# Nanobody substitutions at the surface of an ArnR1-like winged helix-turn-helix domain

The site poses a mixed chemical problem: aromatic and aliphatic side chains lie among lysines and glutamates, spread over helices and loops. A binder has to cover the nonpolar surface while leaving the charged groups either paired or solvated. The target is an ArnR1-like winged helix-turn-helix domain-containing protein from a Candidatus Bathyarchaeota archaeon, and the binder is a nanobody of 121 residues.

Target sequence: MAFERKFQLVKAVLLKLEKKPMRWTPLLKAMIQECGSPPRLYYTLKFLEKNGFAEKILIKDKPHWNITPKGRELLKALLFDAKN

Starting nanobody: QVQLQESGGGLVQAGGSLRLSCAASGRTVSDLLIGWFRQAPGKEREFVAAIVWSLGLTNYADSVKGRFTISRDNAKNTVYLQMNSLKPEDTAVYYCAAINIYSGSTYFDYWGQGTQVTVSS

Here is the predicted structure of the unmutated complex.
């Protein structure tokens, strides 16, 4: 499981969550091409949660994944300009 | 706040291997995103590989994928670039560089001095 995809996968997930909190199914649909499987997306989200970059919140009693302030800082760093 | 020093460069025959080291010092080494870059004569500096220290997340340029591996050793505060199956086109000065993830910067603020890698045919 080459992490070249994991770095890009974390970046892509955080970019989706930066826009709005998302329930599992819409997030999976948005990410399936990049993650390749539901377990890979779930494991990535749990990894982010464990490290404080994402969290679960309730909106109208439904769980949503949400980026944390710490996650926004990580995302900013992952968007580095390779030429500079 | 952060100082980087590369080592391990040298002359190697095509098909050979080298391991570069980037020793990092400073108070918050675990907050770093470390990147390796290279610059060949007459060419622009290019990205090679990166690692998010605390998370172990890695990324590689397509030209080195499958041949190079970036890793870290927490006890030694050192990032390694293992370079296998080297080709003459890998000849360059290699730099390690860092971003502190929590500084707000999107640019590599810390750079080493560079180490020369020369791959002969």
């Amino acid at each position: 499981m080459a992490f070249e995809r994991k770095f890009q996968l974390v970046k892509a997930v955080l970019l989706k969550l930066e826009k709005k909190p998302m329930r599992w199914t819409p997030l999976l649909k948005a990410m399936i091409q990049e993650c390749g499987s539901p377990p890979r997306l779930y494991y990535t989200l749990k990894f982010l949660e464990k490290n404080g970059f994402a969290e679960k919140i309730l909106i109208k009693d439904k769980p949503h994944w949400n980026i944390t302030p710490k996650g926004r800082e990580l995302l900013k760093a992952l968007l580095f300009d390779a030429k500079n | 706040q952060v100082q980087l020093q590369e080592s391990g460069g040298g002359l190697v025959q095509a098909g050979g291997s080298l391991r570069l080291s980037c020793a990092a010092s400073g108070r918050t080494v675990s907050d770093l995103l470390i990147g390796w870059f290279r610059q060949a004569p007459g060419k622009e500096r290019e990205f090679v590989a990166a690692i998010v220290w605390s998370l172990g997340l890695t990324n590689y340029a397509d030209s080195v994928k499958g041949r190079f591996t970036i890793s870290r050793d927490n006890a030694k505060n050192t990032v390694y670039l293992q370079m296998n199956s080297l080709k003459p086109e890998d000849t360059a000065v290699y730099y390690c560089a860092a971003i502190n993830i929590y500084s707000g910067s999107t640019y590599f603020d810390y750079w080493g001095q560079g180490t020369q890698v020369t791959v002969s045919s």

All structures and outcomes here are computed predictions, with no experimental check. Numbering is sequential along each chain and follows no antibody scheme. Every substitution is in the nanobody, and each step is compared with the working design, the best found up to that point.

## The CDR2 and CDR3 contacts

Step 1 combines Leu55Phe in CDR2 with Ile99Tyr in CDR3, and predicted affinity is much lower. Leu55 sits against target Phe47, Asn51, Phe53 and Leu74, while Ile99 meets target Phe80. The variant cannot be placed reliably on the target. Either rigid ring could crowd its site, but their effects cannot be separated.

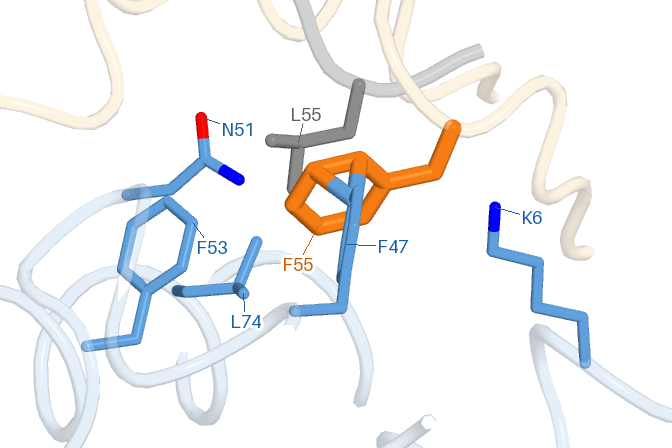
Leu55Phe beside target Lys6, Phe47, Asn51, Phe53 and Leu74, with the old side chain gray, the new one orange and target residues blue. Each close-up shows one of several predicted models, with close polar atoms joined by dashes; the discussion ignores those that don't recur across predictions.

Step 2, Leu55Val with Asn59Leu, gives much lower predicted affinity and no dependable binding geometry. Valine has less reach into the mostly nonpolar patch around position 55. Asn59, also in CDR2, lies on target Phe7 and hydrogen-bonds to target Gln8, a bond that a leucine side chain cannot make. Either change could be responsible.

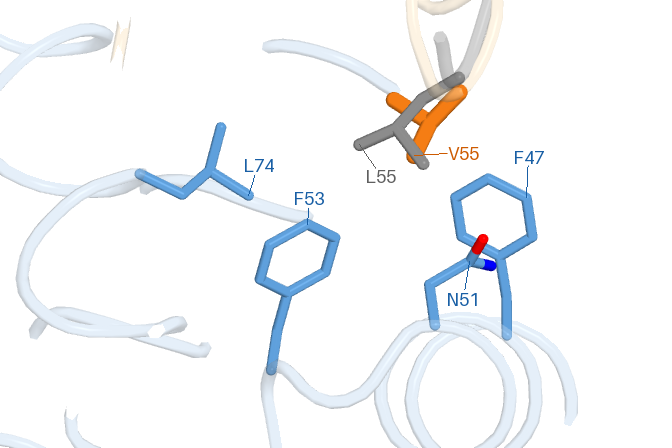
Leu55Val, overlaid on the earlier design's pose, with target Phe47, Asn51, Phe53 and Leu74.

Step 3 makes the single CDR3 substitution Tyr102Ser, and predicted affinity is higher. The tyrosine lies against target Lys70 and Glu73, whereas the serine only grazes Glu73. Meanwhile, nanobody Ile99 gains contact with target Ala77, and Ile101 with target Glu73. Removing the ring may let the loop settle closer to the helix. This variant becomes the working design.

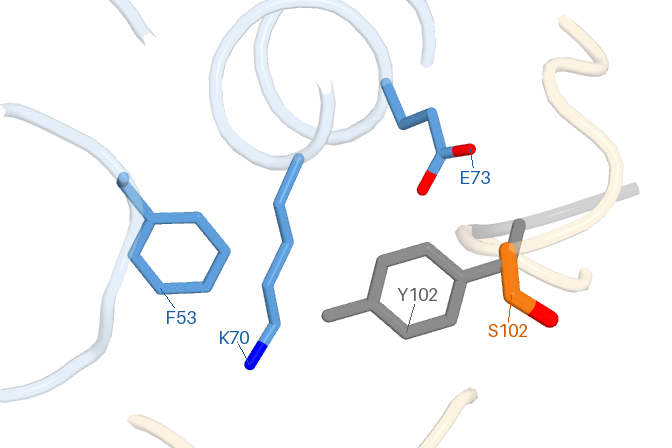
Tyr102Ser with target Phe53, Lys70 and Glu73.

## Around positions 58, 106 and 107

In step 4, Thr58Leu and Thr106Ile together leave predicted affinity much lower. Thr58 in CDR2 only brushes target Phe3, Glu4 and Phe7, and Thr106 in CDR3 rests on target Lys76. Both substitutions exchange a small hydroxyl-bearing residue for a larger hydrocarbon. The modelled complex is too uncertain to show which matters.

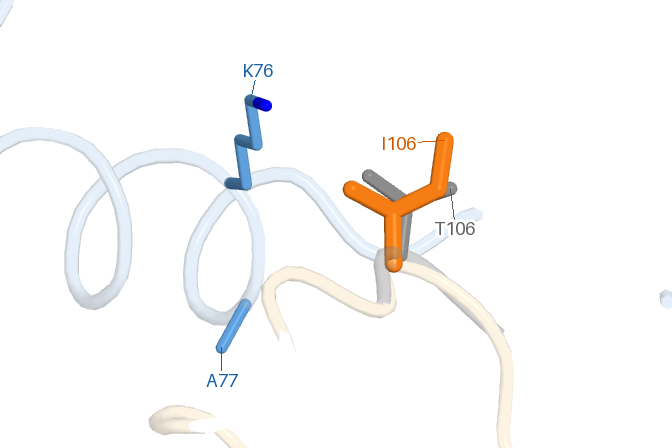
Thr106Ile, overlaid on the earlier design's pose, near target Lys76 and Ala77.

Step 5 pairs Thr58Met with Asn100Arg and yields higher predicted affinity. Met58 turns a glancing contact into packing against target Phe3, which suits a flexible, sulfur-containing side chain. CDR3 position 100 has no persistent target contact as either residue. The methionine offers the more visible explanation, although neither change is tested alone. Both enter the working design.

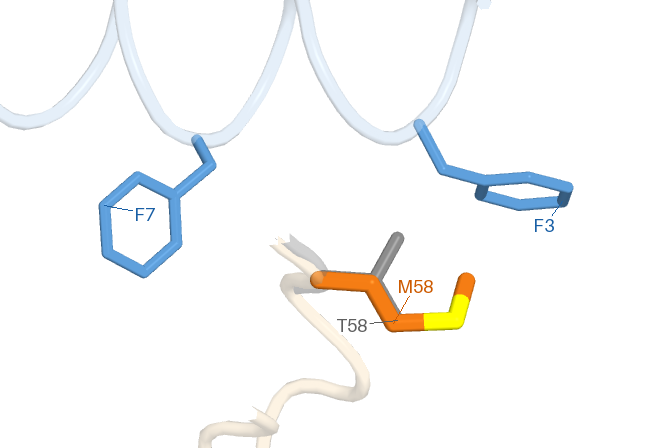
Thr58Met with target Phe3 and Phe7.

Step 6 introduces Ser103Gly and Tyr107Arg in CDR3, with predicted affinity essentially unchanged. Position 103 has no stable contact before or after. Arg107 gives up the tyrosine's contact with target Asn84, and nanobody Leu57 loses target Phe47, yet these losses carry no evident cost. The working design stays as it is.

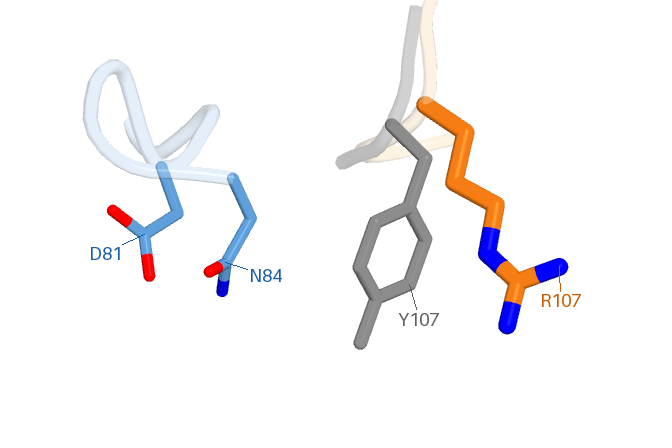
Tyr107Arg near target Asp81 and Asn84.

With Met58His and Thr106Tyr in step 7, predicted affinity is lower. His58 keeps target Phe3 and adds Glu4. Tyr106 keeps target Lys76 and adds Leu79, but the backbone-to-backbone hydrogen bond from position 106 to target Asp81 disappears. The added contacts may not repay that loss, or the more polar histidine may suit Phe3 less well.

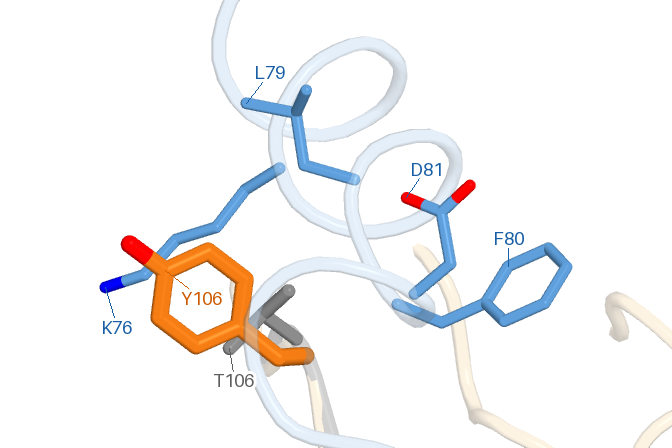
Thr106Tyr with target Lys76, Leu79, Phe80 and Asp81.

## The nonpolar patches and the helix beside CDR3

Step 8 joins Leu33Met in CDR1 with Tyr107Arg, and predicted affinity is higher. Like the leucine, Met33 touches target Ala77 and Phe80, but it exchanges Leu78 for Phe7. Arg107 retains target Asn84 this time, while nanobody Ile99 loses target Phe80. An unbranched side chain spanning the gap between Phe7 and Phe80 is a plausible benefit, though the pairing leaves the credit unassigned. Both substitutions are carried forward.

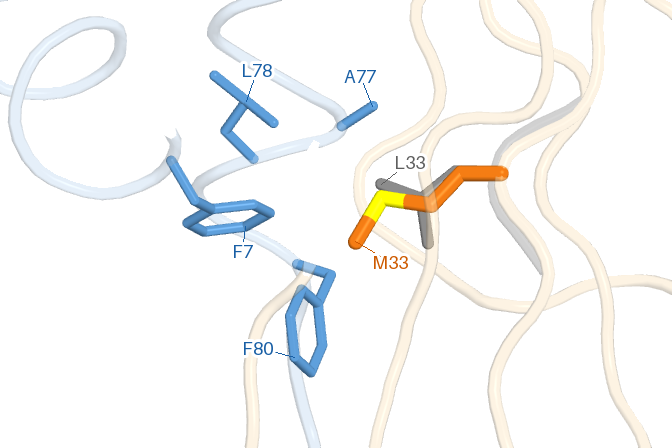
Leu33Met with target Phe7, Ala77, Leu78 and Phe80.

Step 9 tests Leu55Phe alone and returns lower predicted affinity. The ring still meets target Phe47, Asn51 and Phe53 but loses Leu74, and nanobody Met33 loses target Phe7. Leucine appears to fit this patch better than a larger, flat side chain does, despite the aromatic surroundings.

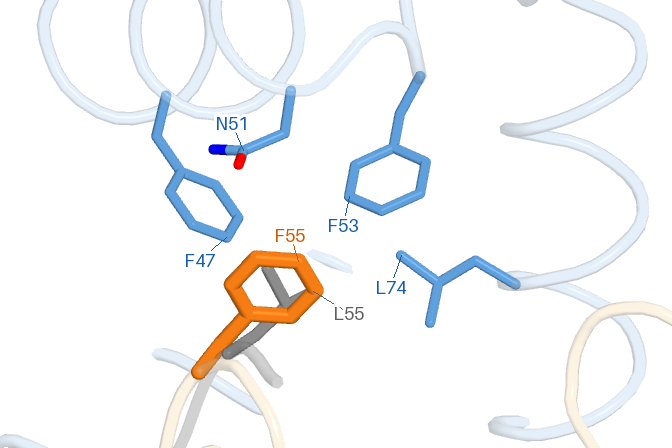
Leu55Phe with target Phe47, Asn51, Phe53 and Leu74.

For Ser102Phe with Thr106Ile, in step 10, predicted affinity is much lower. Phe102 reaches target Phe53, Lys70 and Glu73, and Ile106 preserves both the contact with target Lys76 and the backbone bond to Asp81. Around them, the nanobody's Ile99 shifts from target Ala77 to Phe80, its Ile101 trades Glu73 for Ala77, and its Gly104 gains a backbone hydrogen bond to Glu73. Met33 also loses target Phe7. The contacts gained in step 3 are thus undone, suggesting that a ring at 102 displaces the loop, although Ile106 may contribute.

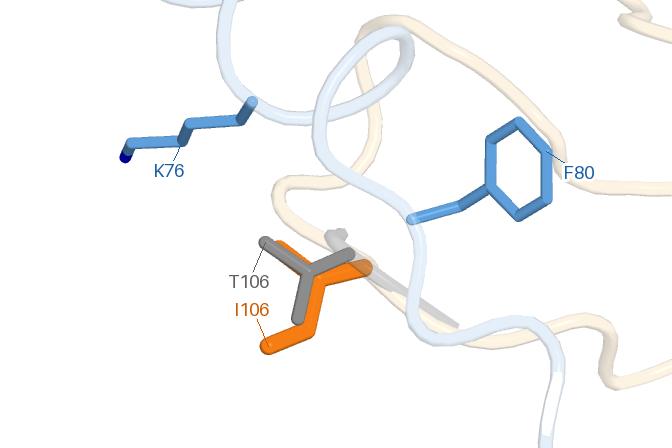
Thr106Ile with target Lys76 and Phe80.

## CDR3 and the target's C-terminal segment

Step 11 is Phe108Leu alone, for which predicted affinity is much lower. Phe108 in CDR3 lies against target Phe80 and makes a backbone hydrogen bond to target Asn84. With leucine, no trustworthy complex emerges. Since leucine is also nonpolar and has the same backbone groups, the ring's size and shape probably matter, for meeting Phe80 or for supporting the loop.

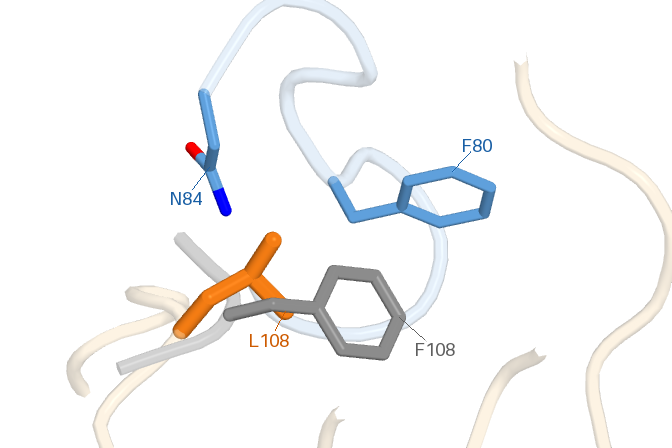
Phe108Leu, overlaid on the earlier design's pose, with target Phe80 and Asn84.

Step 12 brings in Val52Ile and Ile99Arg, and gives much lower predicted affinity. Val52 in CDR2 skims target Phe7, Leu74 and Leu78, while Ile52 settles on Leu78. Arg99 keeps target Ala77 and hydrogen-bonds to the backbone of Lys76. Nanobody Phe47 gains target Ala82, and Thr106 moves from target Lys76 to Phe80. Leu55 loses target Asn51, and Ile101 loses target Glu73. A charge near nonpolar surface may cost more than its hydrogen bond returns, but Ile52 could share the responsibility.

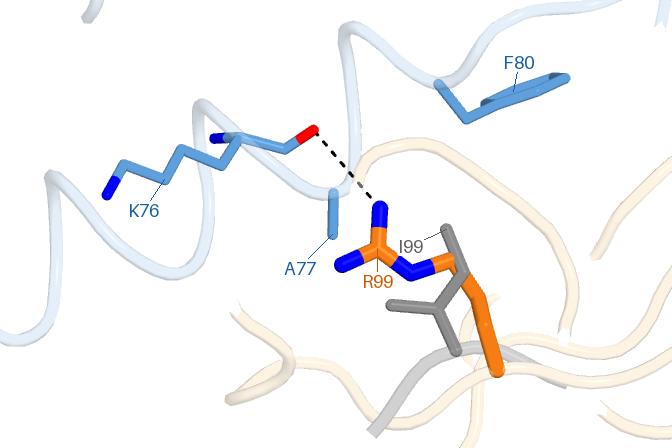
Ile99Arg with target Lys76, Ala77 and Phe80.

Ile99Phe and Phe108His, in step 13, leave predicted affinity much lower and the binding mode unresolved. One places a bulky ring where isoleucine meets target Ala77. The other puts a smaller, more polar ring opposite target Phe80. The result is consistent with step 11 but isolates neither position.

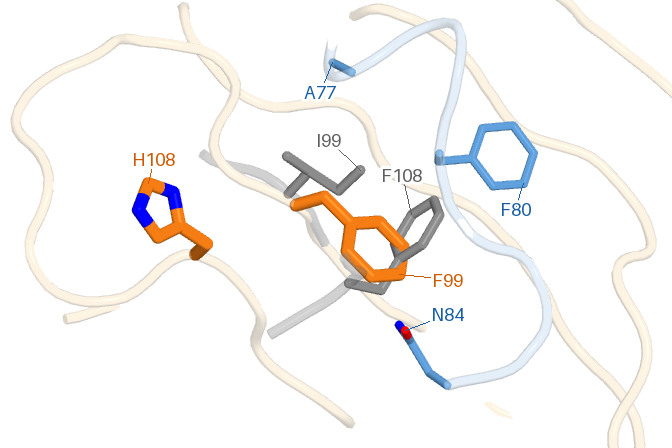
Ile99Phe and Phe108His, overlaid on the earlier design's pose, with target Ala77, Phe80 and Asn84.

## Nonpolar contacts and the edge near target Glu73

Step 14 combines Met33Ser with Gly104Arg, and predicted affinity is much lower. Serine is too short to be expected to span target Phe7, Ala77 and Phe80 as methionine does. Arginine adds bulk and charge where Gly104 passes close to target Glu73 and Lys76. No reliable arrangement is obtained, so both explanations remain tentative.

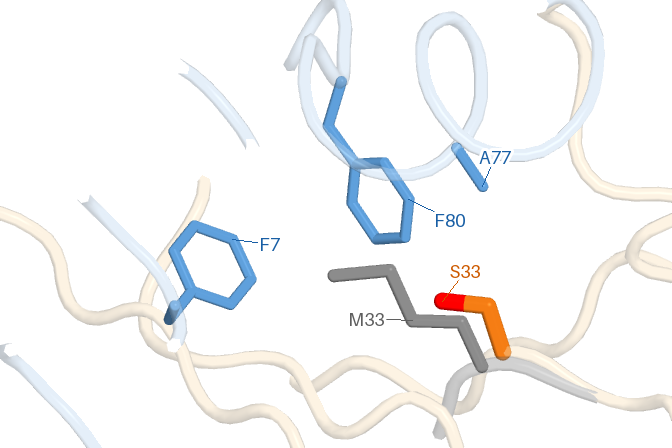
Met33Ser with target Phe7, Ala77 and Phe80.

In step 15, Leu55Arg with Ser102Asn gives much lower predicted affinity, again without a credible complex. Arginine would bring a charge to the patch around target Phe47, Phe53 and Leu74, which offers no acidic partner. Asparagine enlarges the residue beside target Glu73, and its share of the effect is unknown.

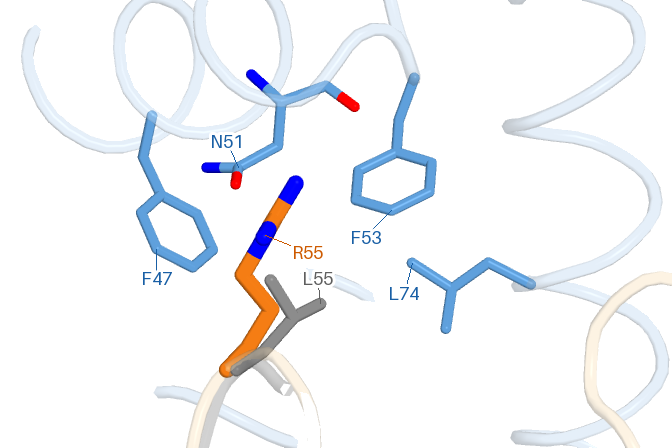
Leu55Arg, overlaid on the earlier design's pose, with target Phe47, Asn51, Phe53 and Leu74.

Step 16 pairs Ile99Arg with Ser102Asn, and predicted affinity is much lower. Arg99 stays on target Ala77, and Asn102 meets target Glu73 more fully than serine does. In the nanobody framework, Phe37 gains target Asn84, and Phe47 gains packing and a backbone hydrogen bond with target Ala82. As in step 12, however, Ile101 loses target Glu73 and Thr106 loses target Lys76. The recurrence suggests that Arg99 unsettles CDR3, though it is never tested alone.

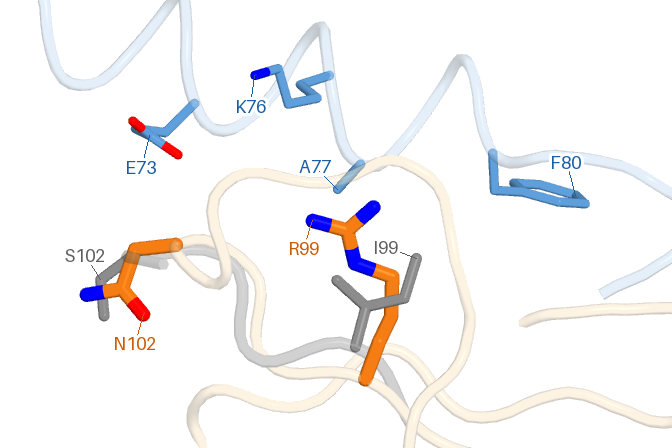
Ile99Arg and Ser102Asn with target Glu73, Lys76, Ala77 and Phe80.

## The whole interface

The best design is the one from step 8, carrying Leu33Met, Thr58Met, Asn100Arg, Tyr102Ser and Tyr107Arg. Its predicted affinity is much higher than that of the starting nanobody, and its interface is modelled with confidence.

Final nanobody: QVQLQESGGGLVQAGGSLRLSCAASGRTVSDLMIGWFRQAPGKEREFVAAIVWSLGLMNYADSVKGRFTISRDNAKNTVYLQMNSLKPEDTAVYYCAAIRISSGSTRFDYWGQGTQVTVSS

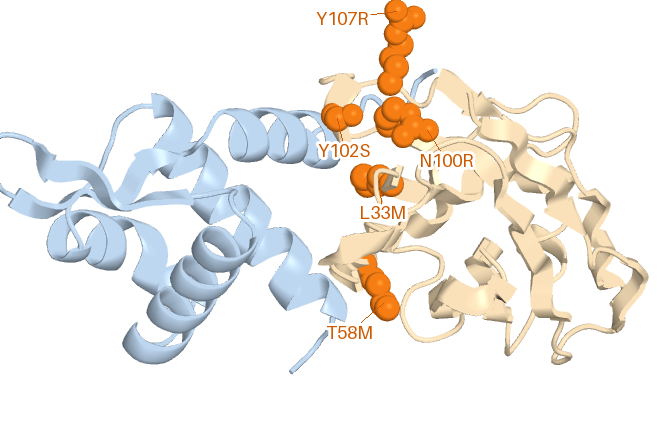
The final complex, with the target pale blue, the nanobody pale orange and side chains that differ from the start shown as orange spheres.

The predictions favor closely fitted nonpolar side chains over the target's aromatic patches. Single substitutions support nanobody Leu55 against target Phe47, Phe53 and Leu74, nanobody Phe108 against target Phe80, and a small serine over tyrosine at 102. Paired changes suggest flexible methionines at 33, spanning target Phe7, Ala77 and Phe80, and at 58, against target Phe3. The nanobody's Leu57, Ile99 and Ile101 supply further aliphatic contact along the helices.

The favored design also keeps polar links from nanobody to target: a salt bridge from Lys65 to Glu4, a hydrogen bond from Asn59 to Gln8, and backbone-mediated bonds from Thr106 to Asp81 and from Arg45 and Phe108 to Asn84. The predictions argue against a ring at 55 or 102 and against giving up the phenylalanine at 108. On the weaker evidence of paired changes, they also disfavor charge at 55 or 99, rings at 99, serine at 33 and larger residues at 106. Added contacts appear to be of little value when they disturb the way CDR3 lies on the target.